Mutations in a nanobody against a Lactococcus transcriptional regulator

Target, a transcriptional regulator from Lactococcus (possibly one domain): MKFNIINAIRTNNFNDPDIQNKLISSWNDNQNLVKEAFTMGKTVFGVYHEYESNYKGDYSFSIGIEDFLKGKYDCSSYAWKKYEIDTSDKLGILNTWKIIWDAEEKGNLTRIYDFDLEVYDPNGKIYILVAYR

Starting nanobody, numbered sequentially: QVQLQESGGGLVQPGGSLRLSCTASESLSDNTIMGWYRQISGKERELVARISSDGSLTDYSDSVKGRFTITRDNTKNTVYLQMNSLKRGDTAVYYCNALSIEYYYFSSIWGQGTQVTVSS

All structures and changes in binding described here are computational predictions, and none has been checked by experiment.

1. Q: What does I101Y in CDR3 do? A: It is predicted to be advantageous and becomes the template. Tyr101 keeps isoleucine's contacts with target Val34 and Phe38 but loses Lys35, while binder Leu99 gains target Pro122. An aromatic ring may suit this hydrophobic helical patch better.

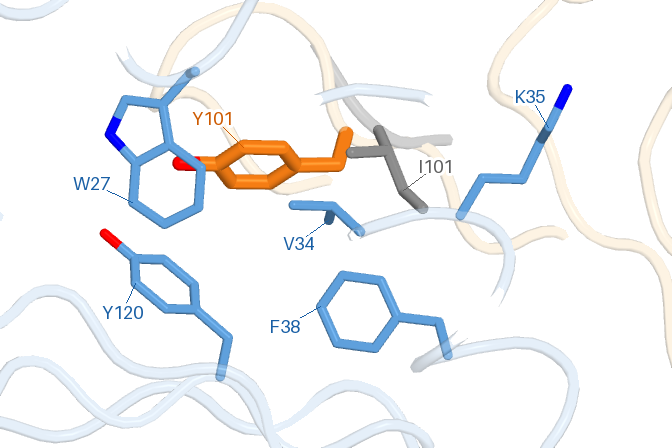
I101Y near target Val34, Lys35 and Phe38, with the old side chain gray, the new one orange and target residues blue. The close-ups each come from a single predicted structure, whose polar contacts are dashed; the text follows the consensus of the predictions, so the two can differ.

2. Q: How does Y101F/F106Y in CDR3 fare? A: It is predicted to be damaging, so the template stands. Phe101 still meets target Val34 and Phe38. Tyr106 keeps target Tyr120, Gly124 and Ile126, but trades Phe38 for a hydrogen bond to the Asp121 backbone. That trade may be unfavorable, although neither mutation is isolated.

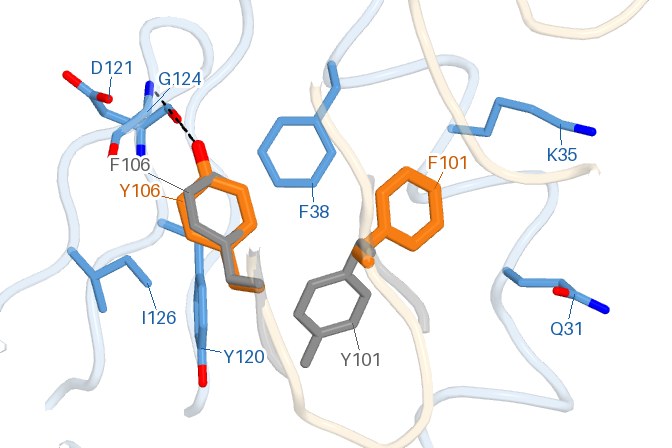
Y101F/F106Y near target Phe38, Tyr120 and Asp121.

3. Q: What follows from Y103H/Y105K in CDR3? A: The pair is predicted to destabilize the complex severely and is dropped. The tyrosines lie against target Ile24 and Lys90, respectively, and the mutant has no reliable placement. Histidine may be too polar for Ile24, and the new lysine may repel Lys90.

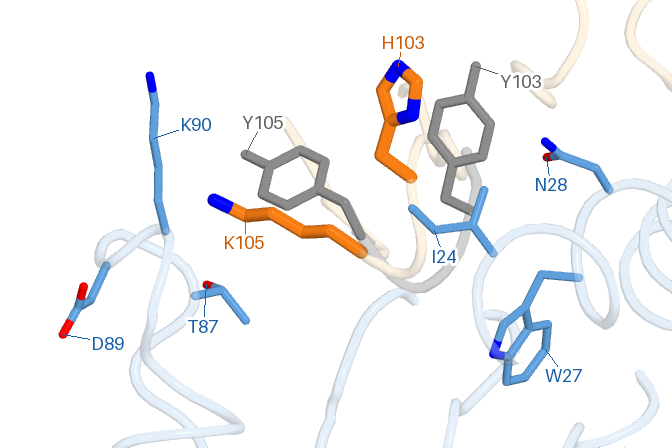
Y103H/Y105K near target Ile24, Trp27 and Lys90.

4. Q: What is the effect of F106A? A: It is predicted to be damaging and is not kept. Phe106 rests against target Phe38, Tyr120, Gly124 and Ile126, whereas alanine only grazes the area. In this template, the lost packing apparently outweighs a new hydrogen bond from the binder's Tyr104 backbone to target Tyr120.

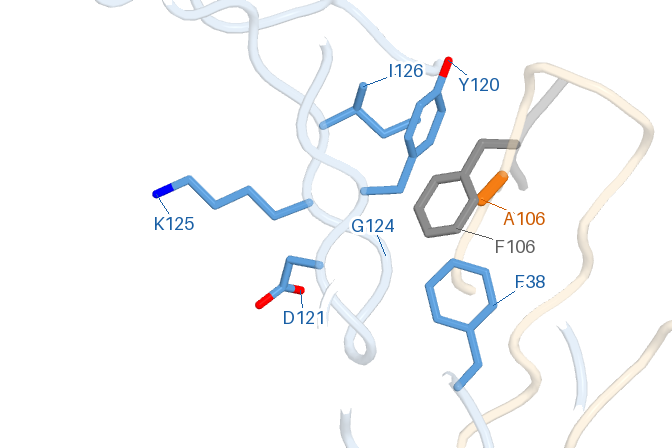
F106A near target Phe38, Tyr120 and Ile126.

5. Q: What about E102G/S108A in CDR3? A: This mutant is predicted to stabilize the complex and becomes the template. Position 102 has no lasting target contact either way, and Ala108 only brushes target Asn123 and Gly124, where serine sits against Gly124. Binder Asp54 gains a salt bridge to target Lys35, while binder Ile33 and Tyr105 lose target Phe38 and Lys90, respectively. These contacts do not clearly explain the gain.

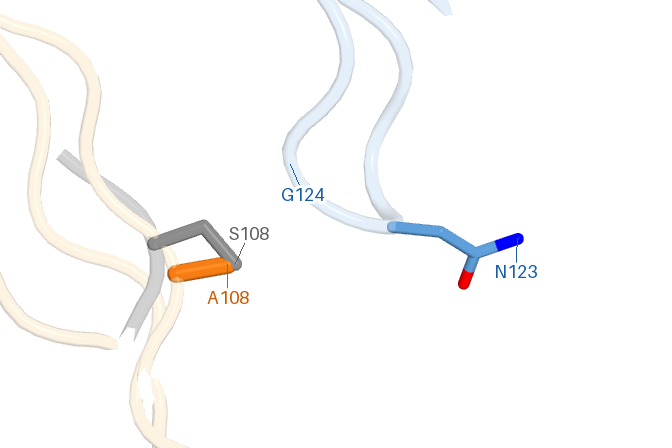
S108A near target Asn123 and Gly124.

6. Q: How does Y103F compare? A: It is predicted to be tolerated, with little change, and the template keeps tyrosine. Both rings contact target Gln20, Leu23, Ile24 and Trp27, suggesting that the hydroxyl adds little on this largely nonpolar helix face.

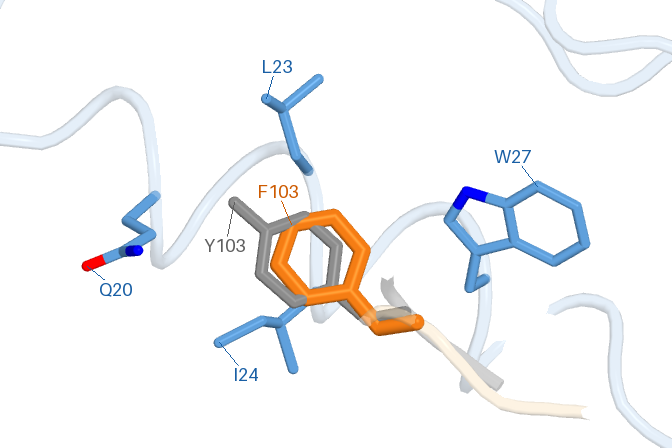
Y103F near target Gln20, Leu23, Ile24 and Trp27.

7. Q: What does L99N/F106A in CDR3 do? A: It is predicted to destabilize the complex and is set aside. Asn99 replaces leucine's packing against target Phe38 and Pro122 with a hydrogen bond to the Pro122 backbone. Ala106 retains only target Tyr120 and Ile126, and binder Asp54 loses its salt bridge. New hydrogen bonds to target Lys35 seem not to compensate.

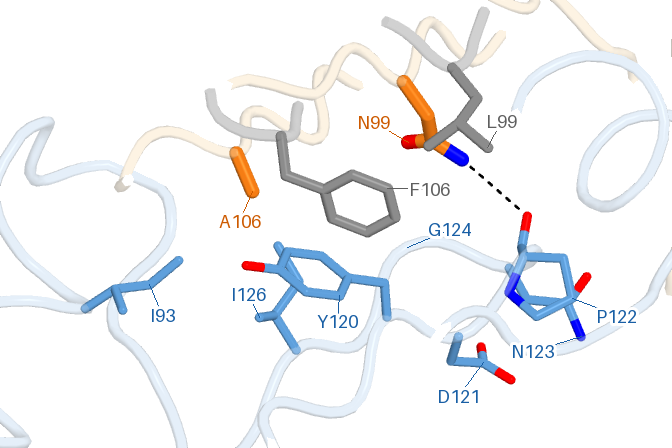
L99N/F106A near target Tyr120, Pro122 and Ile126.

8. Q: How does Y101F/Y103P/Y104F in CDR3 fare? A: It is predicted to be advantageous and becomes the template. Phe101 keeps target Val34, Lys35 and Phe38. Pro103 meets target Ile24, Trp27 and Asn28, while position 104 moves from target Ile93 to Gln20, Leu23 and Ile24, previously covered by binder Tyr103. Proline may reshape the loop to fit this helix, but no single mutation can be credited.

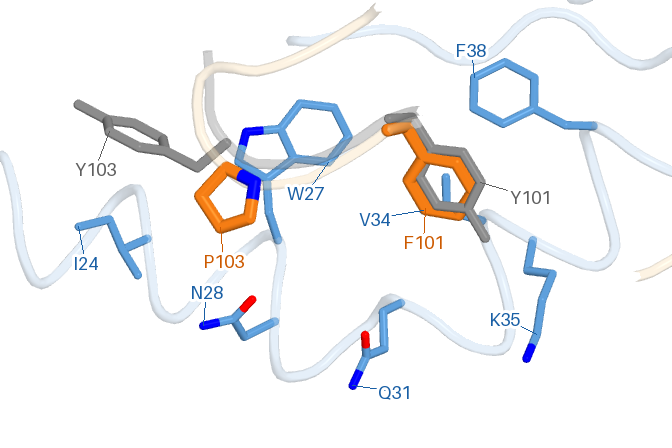
Y101F/Y103P near target Ile24, Trp27, Val34 and Phe38.

9. Q: What happens with F101Y? A: The mutation is predicted to be tolerated, making little difference, so Phe101 stays. Tyrosine holds target Val34 and Phe38 but not Lys35. Binder Asp54 regains its salt bridge while binder Ile33 loses packing, and such shifts may cancel.

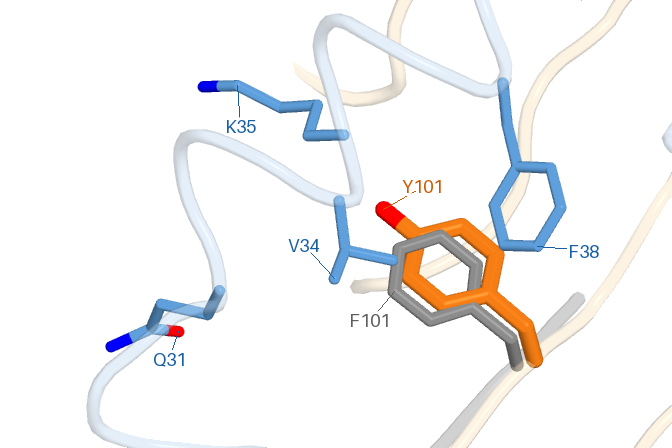
F101Y near target Val34, Lys35 and Phe38.

10. Q: What is the effect of L99N/F101Y? A: The pair is predicted to be damaging, leaving the template unchanged. Tyr101 adds hydrogen bonds to the backbone of target Gln31 and Lys35, and Asn99 again swaps its packing for a hydrogen bond to target Pro122. Since F101Y alone is neutral, L99N is the likely cause, perhaps because a polar amide covers target Phe38 poorly.

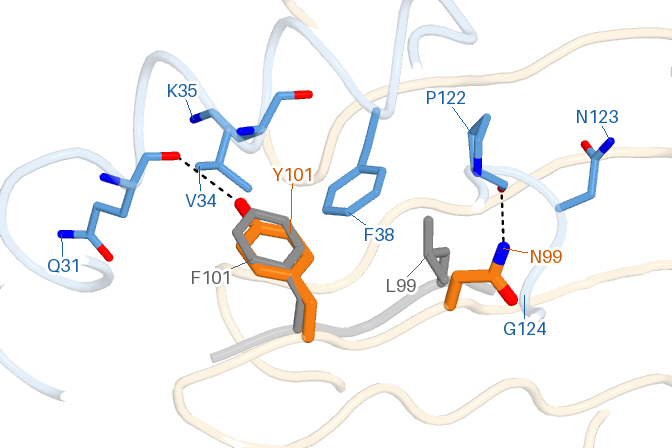
L99N/F101Y near target Gln31, Phe38 and Pro122.

11. Q: What follows from S52W/S53N/F101H/P103L in CDR2 and CDR3? A: It is predicted to be highly damaging and is discarded. In the template, Ser52 touches target Thr39, Ser53 hydrogen-bonds to target Lys35, and Phe101 and Pro103 cover hydrophobic patches. The mutant has no dependable binding geometry, so crowding by tryptophan and the polarity of histidine are only possible causes.

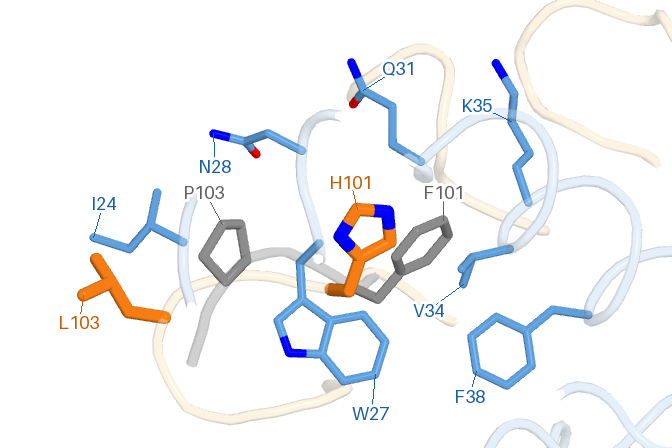
F101H/P103L laid onto the template's pose, near target Trp27, Val34 and Phe38.

12. Q: How does I33F/L57H/P103R/F106W, spanning all three CDRs, compare? A: It is predicted to destabilize the complex greatly, and the template stands. Before mutation, Ile33 contacts target Lys35, Phe38 and Thr39, and Leu57 contacts target Glu36. Larger residues at 33 and 106, or a charge at 103, may fit badly, but the modelled complex is too uncertain to tell.

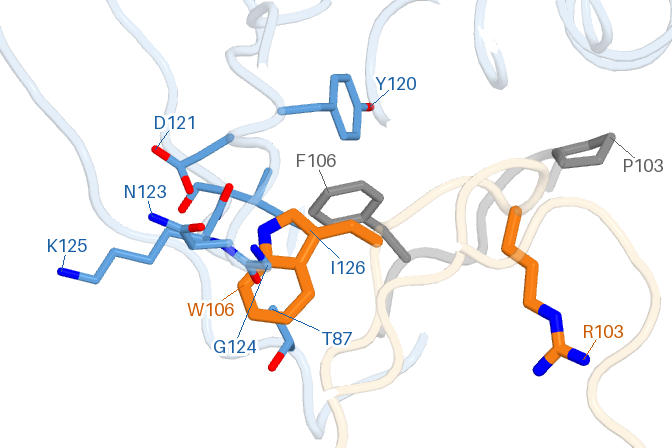
P103R/F106W laid onto the template's pose, with target Tyr120, Gly124 and Ile126.

13. Q: What does I33L/R50G/I51Y/F104L do? A: This mutant is predicted to be severely damaging and is not kept. Glycine removes the CDR2 arginine that touches target Thr39 and hydrogen-bonds to Asn123, and Leu104 replaces the ring lying on target Gln20, Leu23 and Ile24. Binder Ile51 has only marginal contact. No trustworthy pose emerges, so the cause remains open.

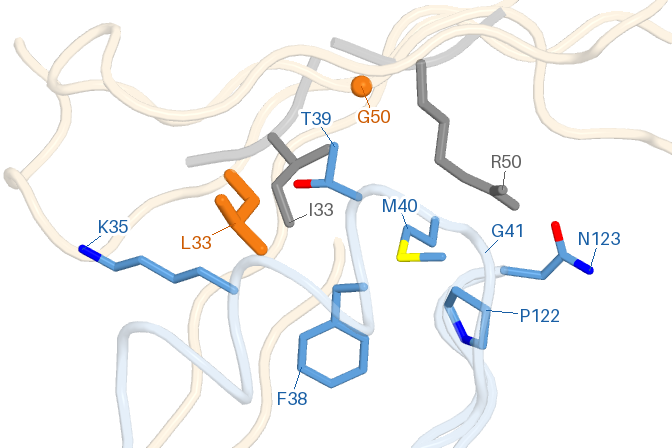
I33L/R50G near target Phe38, Thr39 and Asn123.

14. Q: What about I33L/R50D/D59E/P103L? A: It is predicted to destabilize the complex strongly and is dropped. Aspartate shortens binder position 50 and reverses its charge, while glutamate lengthens the CDR2 residue beside target Met40. Losing binder Arg50 or Pro103 may matter, but the mutant cannot be placed reliably.

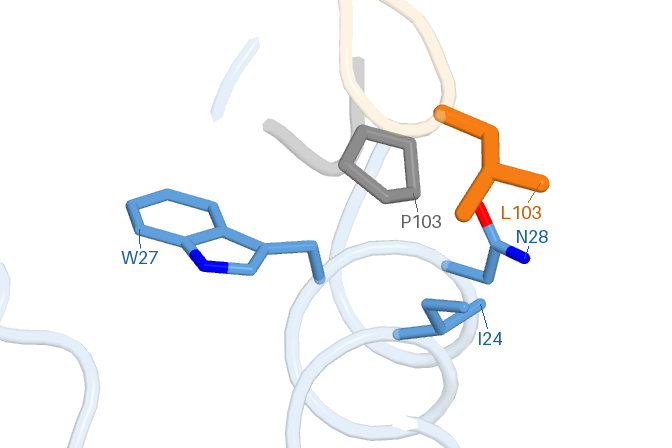
P103L laid onto the template's pose, near target Ile24, Trp27 and Asn28.

15. Q: How does I33V/T58I/F101Y/F106A fare? A: It is predicted to stabilize the complex and becomes the template. Val33 keeps target Phe38 and Thr39 but loses Lys35, position 58 in CDR2 stays peripheral, and Tyr101 preserves phenylalanine's contacts. Ala106 retains only target Tyr120. Binder Arg50 gains hydrogen bonds to the backbone of target Thr39 and Met40, while framework Tyr37 loses its bond to target Asn123. A shifted fit may offset F106A, which is predicted to be damaging alone in an earlier template.

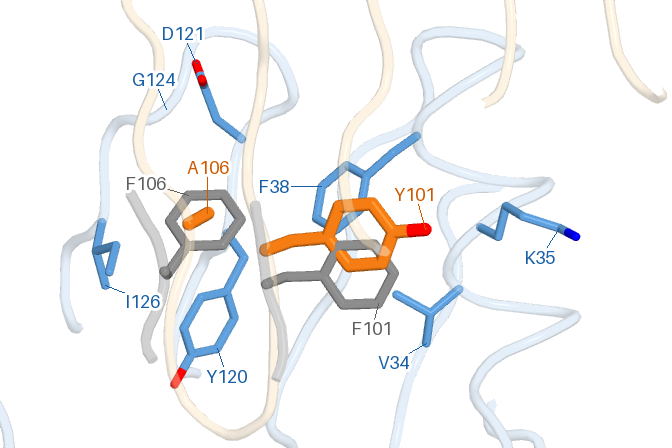
F101Y/F106A near target Val34, Phe38 and Tyr120.

16. Q: What happens with R50D/S52P/I58M/Y101I? A: It is predicted to be highly damaging, so the template stands. Aspartate cannot donate arginine's hydrogen bonds to the target backbone, proline may distort CDR2 beside target Lys35 and Thr39, and Ile101 removes the ring on target Val34 and Phe38. Without a credible pose, these explanations are tentative.

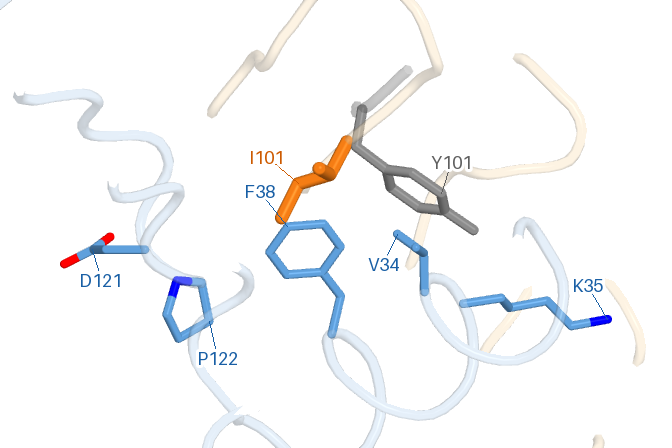
Y101I laid onto the template's pose, near target Val34, Lys35 and Phe38.

The best design is mutant 15, which carries I33V/T58I/I101Y/E102G/Y103P/Y104F/F106A/S108A. It has a confidently modelled interface and is predicted to be far better than the starting nanobody.

Final sequence: QVQLQESGGGLVQPGGSLRLSCTASESLSDNTVMGWYRQISGKERELVARISSDGSLIDYSDSVKGRFTITRDNTKNTVYLQMNSLKRGDTAVYYCNALSYGPFYASAIWGQGTQVTVSS

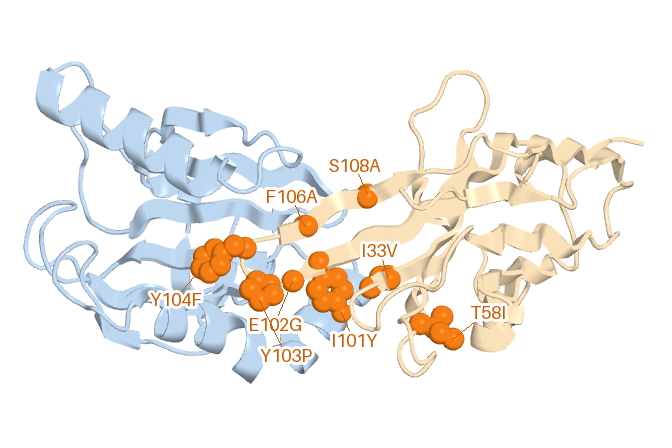
The final complex, with the target pale blue, the binder pale orange and side chains that differ from the start as orange spheres.

Against this target, the predictions favor a binder with hydrophobic cover around target Phe38: tyrosine or phenylalanine at 101, leucine at 99, and valine or isoleucine at 33. Binder Pro103 and Phe104 cover the helix bearing target Leu23, Ile24 and Trp27, with the ring finally reaching target Phe61 and Glu118. Polar support comes from binder Arg50, bonded to the backbone of target Thr39 and Met40, and binder Asp54, paired with target Lys35. Position 106 depends on context, with alanine favored only in the final combination.

The predictions argue against trading nonpolar packing at binder position 99 for a hydrogen bond. They also disfavor combinations that remove Arg50, put tryptophan or proline at 52, or place histidine, arginine or leucine at 103, although none of those mutations is tested alone.